Side-chain swaps in a minibinder against an EfeO-type cupredoxin-like protein

A loop phenylalanine, surrounded by side chains from two binder helices, marks this site on the target, an EfeO-type cupredoxin-like domain-containing protein from Streptomycetaceae. All structures and changes in binding described here are computed, not measured.

Target sequence: MRPPTRLTRAGGALLLAATLSACLSSYLGPAPSESSSAAPPSSPGPGPSSPTGSTAAGTVTIRNFLFQPANLTVGPGAVVTVTNADTVEHTLTAQDRSFDTGPITPGGTATFEAPTQPGAYSYLCTLHHFMRGILTVA

Starting binder, 79 residues: SEEEEISDEQFDRAIAQNLGQPVPESQLTSQQAANVMRQAYQELQDPRTSSARRRQDRRLIRRLSRIYDRLVEEELRQQ

Predicted structure:
């Protein structure tokens, strides 16, 4: 059997966690807000909103059970567009709950506003917990 | 009604196939488990995948999902 060319497979999904030297405390998330109301933030509107006139501050594509790019940098409060190119539902949900697309149907698209506080925000798909990424607000 | 659990031998073989080298469950990282689950999910989406392979993939995912939660918890505890 010929040697397989699977050397590049790992690089795409794994390495993009990697503004590597900064793997430290910035992943602890922002300081807790003291001024938050007791109620959770209202869920974003229903997922069927059209992605018309998106400010295009950043795009994440979900493909092959990967968030692409796995580490996206955006400005504070930027609108992020998430497109699901898989054939199953996915979510993009911050571990600190500061953003959540809710379920995105196959072929569908959703948006969320990035946090305004600079920092690294870990997120995952709530339907497939091994799917993870980082949103960096800078 | 409930599908039989993947055997330890079948599990070890599937891990070695997906990672290109044998890795005991006790030494598996969360990233390695994620990579194996991703590959199994991709096979489930491929219409050419045989019924027998799909069954194996679902059983593998089930076991890895339980292991994944433990691996992440352990890795967070070490921070």
């Amino acid at each position: 059997m010929r040697p397989p060319t699977r050397l590049t497979r790992a690089g795409g999904a794994l390495l993009l966690a990697a503004t590597l030297s900064a793997c430290l405390s910035s992943y602890l998330g922002p300081a807790p807000s003291e001024s938050s109301s007791a109620a959770p933030p209202s869920s974003p509107g229903p997922g069927p909103s059209s992605p018309t006139g998106s400010t295009a501050a950043g795009t994440v594509t979900i493909r092959n059970f990967l968030f692409q790019p796995a580490n996206l940098t955006v400005g504070p409060g930027a609108v992020v567009t998430v497109t699901n190119a898989d054939t199953v539902e996915h979510t993009l949900t911050a571990q600190d709950r500061s953003f959540d697309t809710g379920p995105i149907t196959p072929g569908g698209t959703a948006t969320f506003e990035a946090p305004t506080q600079p920092g690294a925000y870990s997120y995952l798909c709530t339907l497939h917990h091994f799917m993870r990424g980082i949103l960096t607000v800078a | 009604s409930e599908e039989e659990e993947i055997s330890d031998e079948q599990f070890d073989r599937a891990i070695a196939q997906n990672l290109g080298q044998p890795v005991p469950e006790s030494q598996l990282t969360s990233q390695q488990a994620a990579n194996v689950m991703r590959q199994a999910y991709q096979e489930l989406q491929d219409p050419r995948t045989s019924s027998a392979r799909r069954r194996q993939d679902r059983r593998l995912i089930r076991r890895l999902s339980r292991i994944y939660d433990r691996l992440v918890e352990e890795e967070l505890r070490q921070q």

That phenylalanine, F130, meets A34, M37, R38 and Y41 on the binder's second helix and Y68 on its third. A second target phenylalanine, F65, lies against binder residues R38, Y41 and Q45.

Trial 1. A34T, in the second helix, is expected to give a weaker binder than the starting design. Threonine rests against target F130 as alanine does, but the binder shifts on the target. Its branched, partly polar side chain may suit both the helix and the neighbouring ring less well than a simple methyl group. Alanine stays.

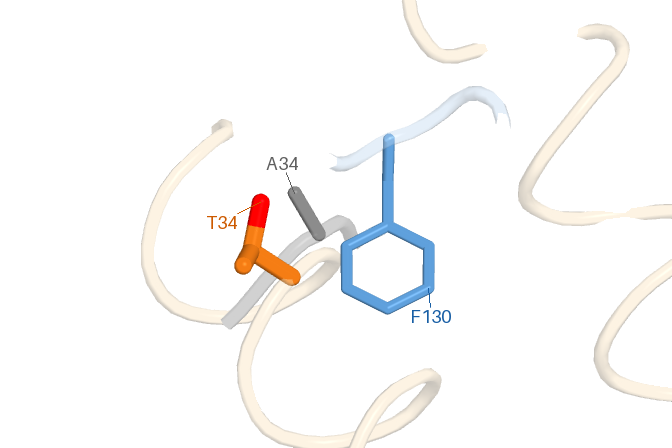
A34T beside target F130, with the old side chain gray, the new one orange and target residues blue. In every panel, a dashed line is a polar contact in that particular model; the text goes by what most predictions agree on, which may be fewer bonds.

Trial 2. R38N+Y68V is predicted to destabilize the complex greatly. In the starting design, R38 hydrogen-bonds to the backbone of target F65 and lies along F65, L66 and F130, while Y68 contacts target F130 and hydrogen-bonds to R132. The variant cannot be placed reliably. Both shorter side chains probably fall short of these partners, though their effects cannot be separated.

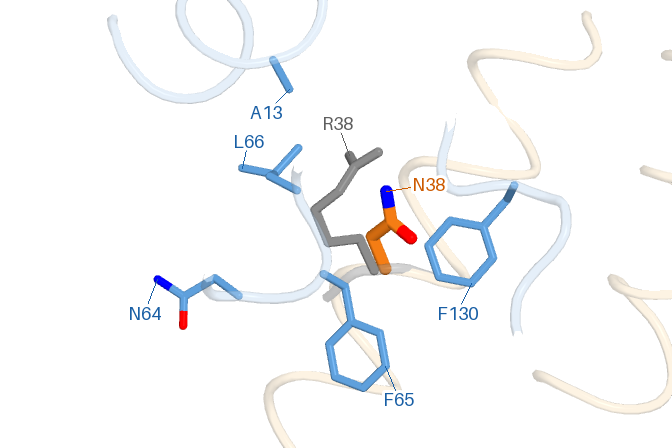
R38N, with the variant laid onto the earlier pose, near target A13, N64, F65, L66 and F130.

Trial 3. With R38K+V72I, the modelled interface deteriorates. Lysine keeps the positive charge and the contacts with target F65, L66 and F130, but the backbone hydrogen bond disappears and the binder moves. In the third helix, I72 reaches target R132, where valine has no lasting contact. The loss of arginine's hydrogen-bonding tip may outweigh that gain, and the starting design remains the best design so far.

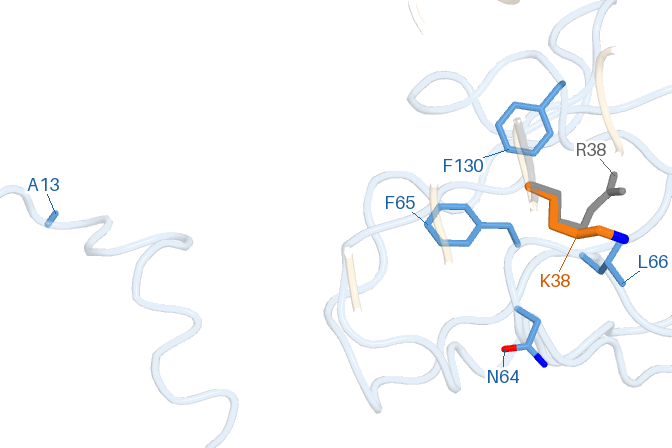
R38K with target A13, N64, F65, L66 and F130.

Trial 4. Q10E+Q42M is predicted to stabilize the complex. Position 42, in the second helix, trades a hydrogen bond to the backbone of target N64 for packing against N64 and F65. The binder resettles, and its R38 now bonds to the N64 backbone. Position 10, in the first helix, has no persistent target contact in either form, so flexible, nonpolar methionine beside the F65 ring is the likelier cause, although it is not tested alone. Both swaps are carried forward.

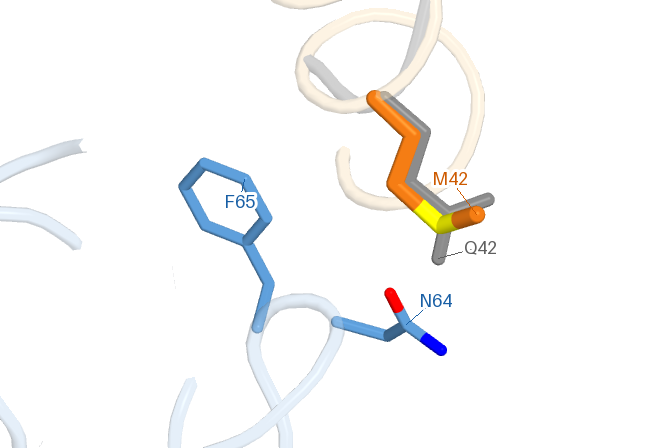
Q42M beside target N64 and F65, with the old binder laid onto the new pose.

Trial 5. R38W+Y41W is expected to be a much weaker binder than the best design so far. R38 normally bonds to the target's N64 backbone, and Y41, one helical turn away, sits against target F65, H128 and F130. No dependable arrangement emerges for the variant. Two rigid indoles may be too bulky here, even on an aromatic surface.

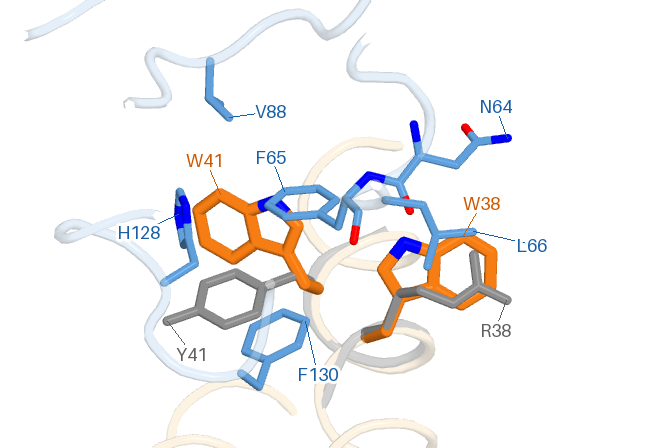
R38W+Y41W, superimposed on the earlier pose, with target N64, F65, L66, V88, H128 and F130.

Trial 6. The modelled interface deteriorates sharply with R38K+Y68R. The variant's position on the target is uncertain, so only the former contacts offer clues. Lysine may again miss the backbone hydrogen bond, as in trial 3. Arginine at 68 removes the ring that lies against target F130 and would bring a positive charge near target R132, plausibly replacing a hydrogen bond with repulsion.

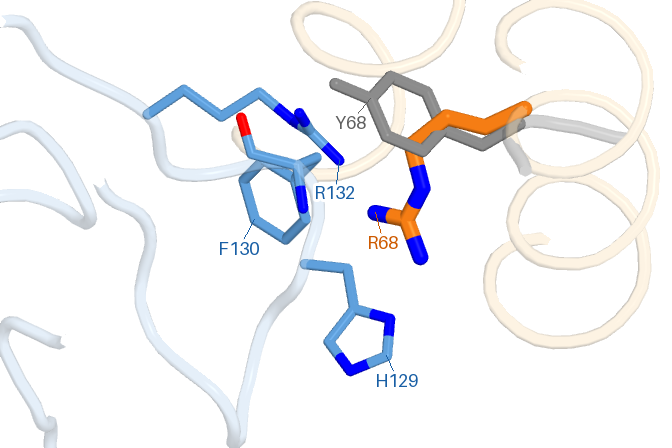
Y68R, superimposed on the earlier pose, with target H129, F130 and R132.

Trial 7. R38S+D69L is predicted to destabilize the complex severely. The model settles on no trustworthy placement. Serine is probably too short to replace arginine across target F65, L66 and F130 or to reach the N64 backbone. D69, in the third helix, only grazes target H129, but leucine removes any chance of a side-chain hydrogen bond there and may add to the loss.

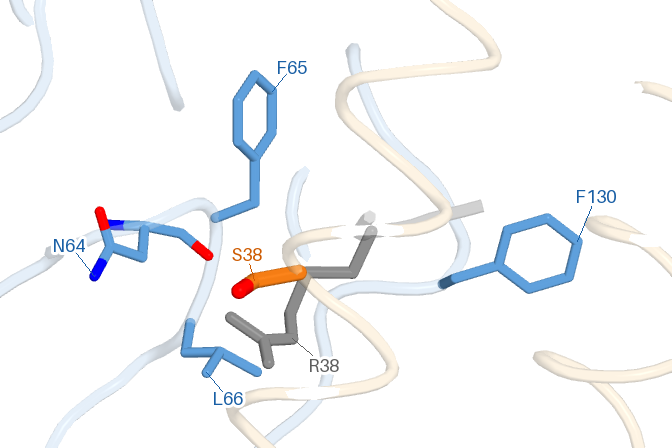
R38S with target N64, F65, L66 and F130.

Trial 8. M37F+R38M is expected to be a far weaker binder. Both original residues lean on target F130, and the variant's own contacts cannot be assigned with confidence. Methionine at 38 resembles arginine's nonpolar stem but cannot donate its hydrogen bond, while a rigid ring at 37 may crowd F130. Either change could be responsible.

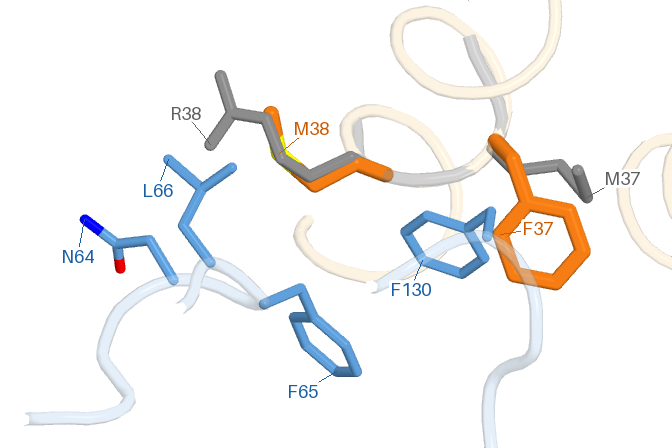
M37F+R38M, overlaid on the earlier pose, with target N64, F65, L66 and F130.

Trial 9. With A34Y+M42D, the modelled interface deteriorates greatly. No clear binding geometry is found. Tyrosine puts a large ring where only alanine's methyl group meets target F130. Aspartate replaces the methionine lying on target N64 and F65 with a short, charged group that is costly to bury. Crowding and lost nonpolar contact are both plausible, and the trial 4 design remains the best design so far.

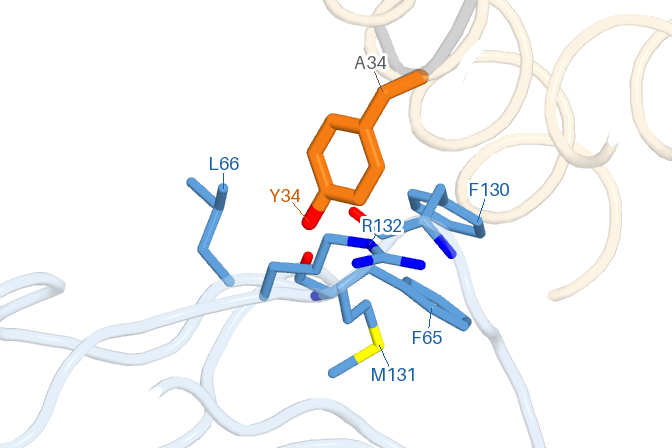
A34Y, overlaid on the earlier pose, with target F65, L66, F130, M131 and R132.

Trial 10. M37L is expected to give a stronger binder. Leucine contacts target F130 just as methionine does, and elsewhere binder D69 gains a hydrogen bond to target H129. Leucine is compact, less flexible and well suited to a helix, so it may seat F130 in a way that helps the third helix engage the same loop. This variant becomes the best design so far.

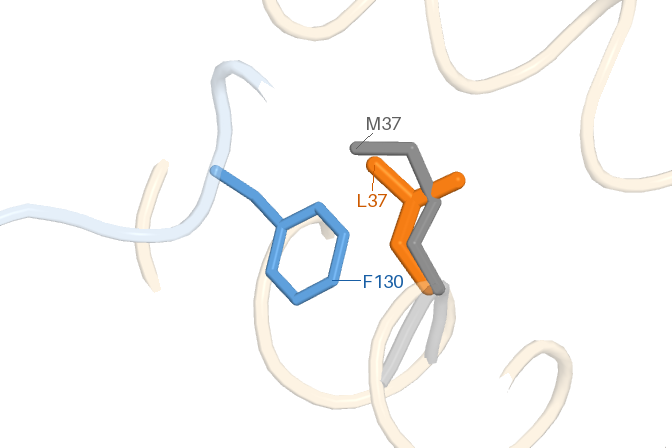
M37L beside target F130, with the old binder laid onto the new pose.

Trial 11. D46N+Y68Q is predicted to destabilize the complex. In the best design so far, Y68 spans target H129, F130 and R132 and hydrogen-bonds to R132. Glutamine retains only the F130 contact, and the binder shifts. Position 46, in a binder loop, has no lasting target contact before or after, which points to the missing tyrosine ring and hydroxyl as the likelier cause. Neither swap is kept.

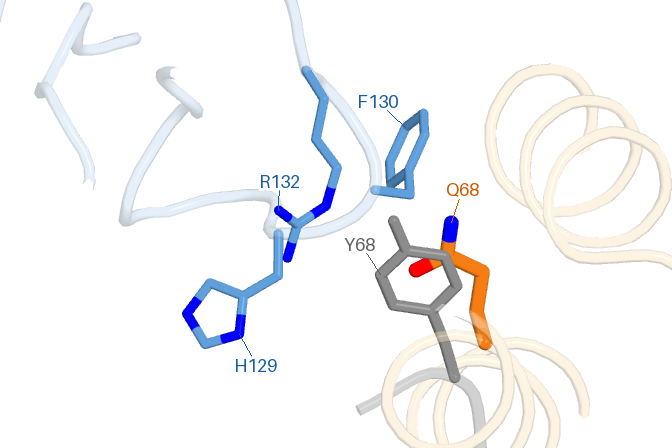
Y68Q with target H129, F130 and R132.

Trial 12. Y41L leaves the predicted stability of the complex about the same. The binder adjusts its position, and leucine touches target F65, H128 and F130, as tyrosine does. This suggests that nonpolar bulk matters more here than an aromatic ring or a hydroxyl. With no clear gain, Y41 is retained.

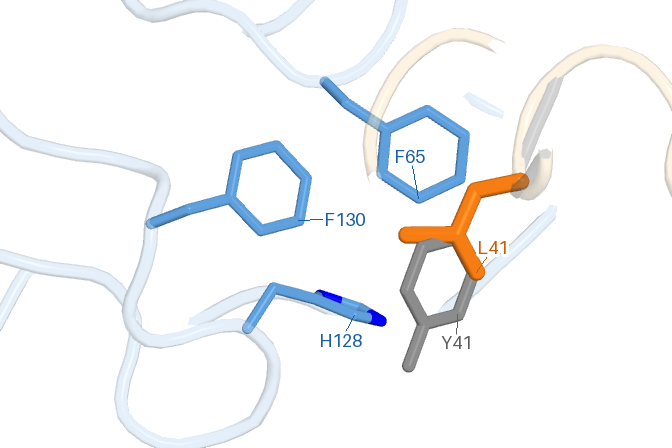
Y41L among target F65, H128 and F130, with the old binder superimposed on the new pose.

Trial 13. With A33L+E75Q, the modelled interface is about as good as before. Neither position 33 in the second helix nor position 75 in the third engages the target consistently, with the old side chain or the new. That may explain why added bulk and a lost charge matter little, although the binder moves. The swaps are not carried forward.

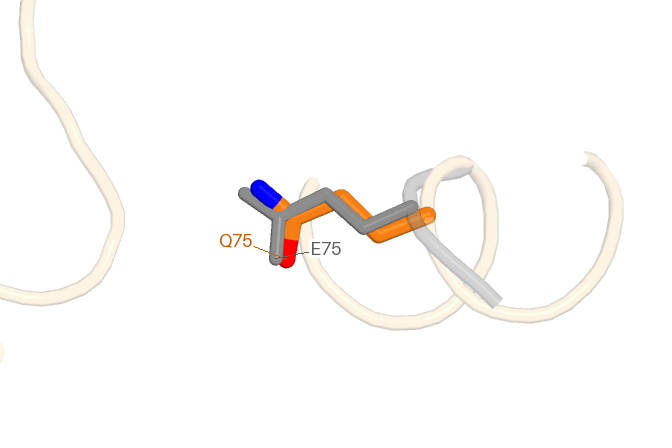
E75Q, with no target residue close enough to be drawn.

Trial 14. A34L+D46R is expected to be a much weaker binder. A34 now only brushes target F130, whereas leucine presses against it. The binder shifts, and target H129 loses both its contact with Y68 and its hydrogen bond with D69. Loop position 46 still has no regular partner on the target. Bulk at 34 may pry the third helix from H129, though the charge reversal could contribute.

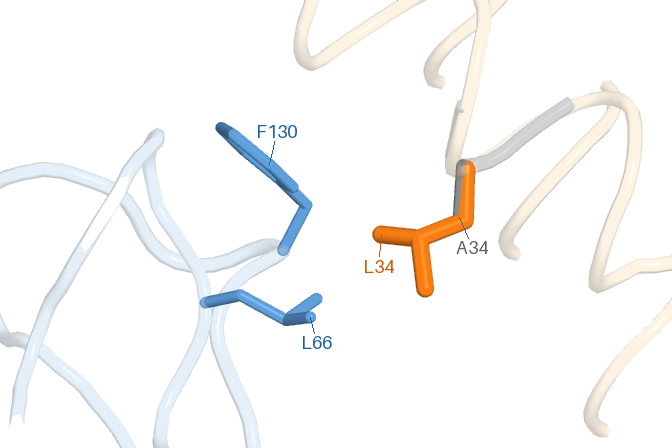
A34L near target L66 and F130, with the old binder superimposed on the new pose.

Trial 15. A34I+R48K is predicted to destabilize the complex greatly. Isoleucine makes fuller contact with target F130 than alanine, and binder Y68 again loses touch with target H129. The loop swap at 48 preserves the charge and involves no stable target contact. Taken with the threonine, tyrosine and leucine variants, this suggests that position 34 has little room to spare.

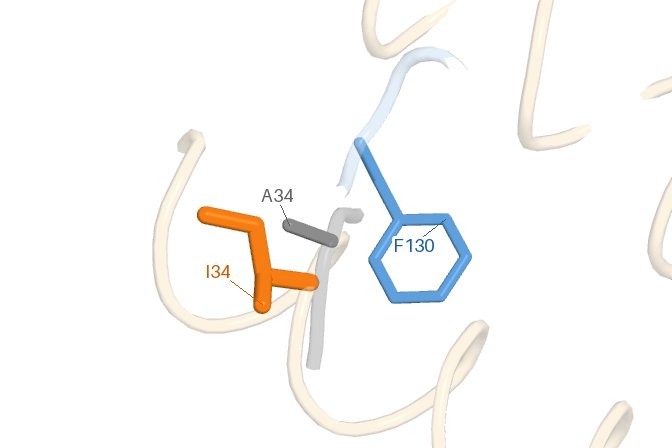
A34I beside target F130.

Trial 16. With M42F, the modelled interface deteriorates. Methionine lies against both target N64 and F65, whereas phenylalanine keeps only N64 as the binder shifts. A rigid ring apparently cannot follow this surface as a flexible chain does, so nonpolar character alone seems insufficient. M42 stays.

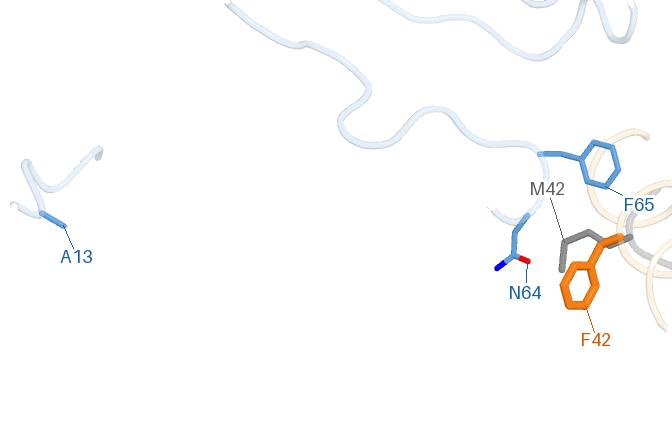
M42F with target A13, N64 and F65.

The best design overall is that of trial 10, which carries Q10E+M37L+Q42M. It is expected to be a far stronger binder than the starting design, and its interface is modelled with confidence.

Final sequence: SEEEEISDEEFDRAIAQNLGQPVPESQLTSQQAANVLRQAYMELQDPRTSSARRRQDRRLIRRLSRIYDRLVEEELRQQ

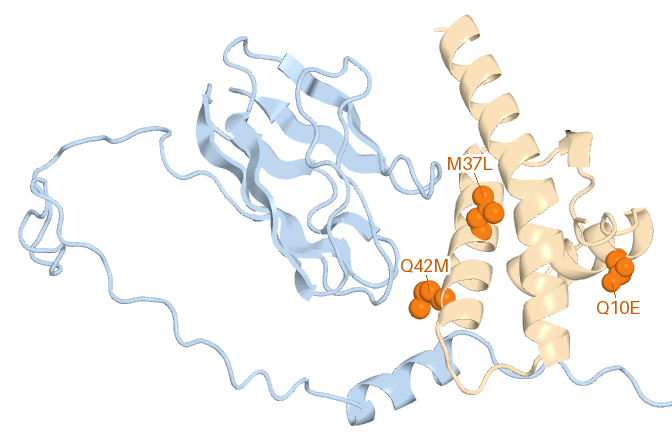
The whole final complex, with the target pale blue, the binder pale orange and the side chains that differ from the start as orange spheres.

The predictions favor a binder that covers target F65 and F130 with nonpolar surface and makes hydrogen bonds around them. On the binder's second helix, this means leucine at 37 against F130, tyrosine or leucine at 41 touching both rings, and flexible methionine at 42 over N64 and F65. Arginine at 38 combines packing on target L66 and F130 with a bond to the N64 backbone; every variant lacking it fares worse, although each carries a second swap. Binder Q45, never varied, contacts target F65 and bonds to T87. On the third helix, the favored design has tyrosine at 68 across target H129, F130 and R132, and aspartate at 69 bonded to H129. The predictions argue against anything larger than alanine at 34, phenylalanine or probably aspartate at 42, and replacement of R38 or Y68.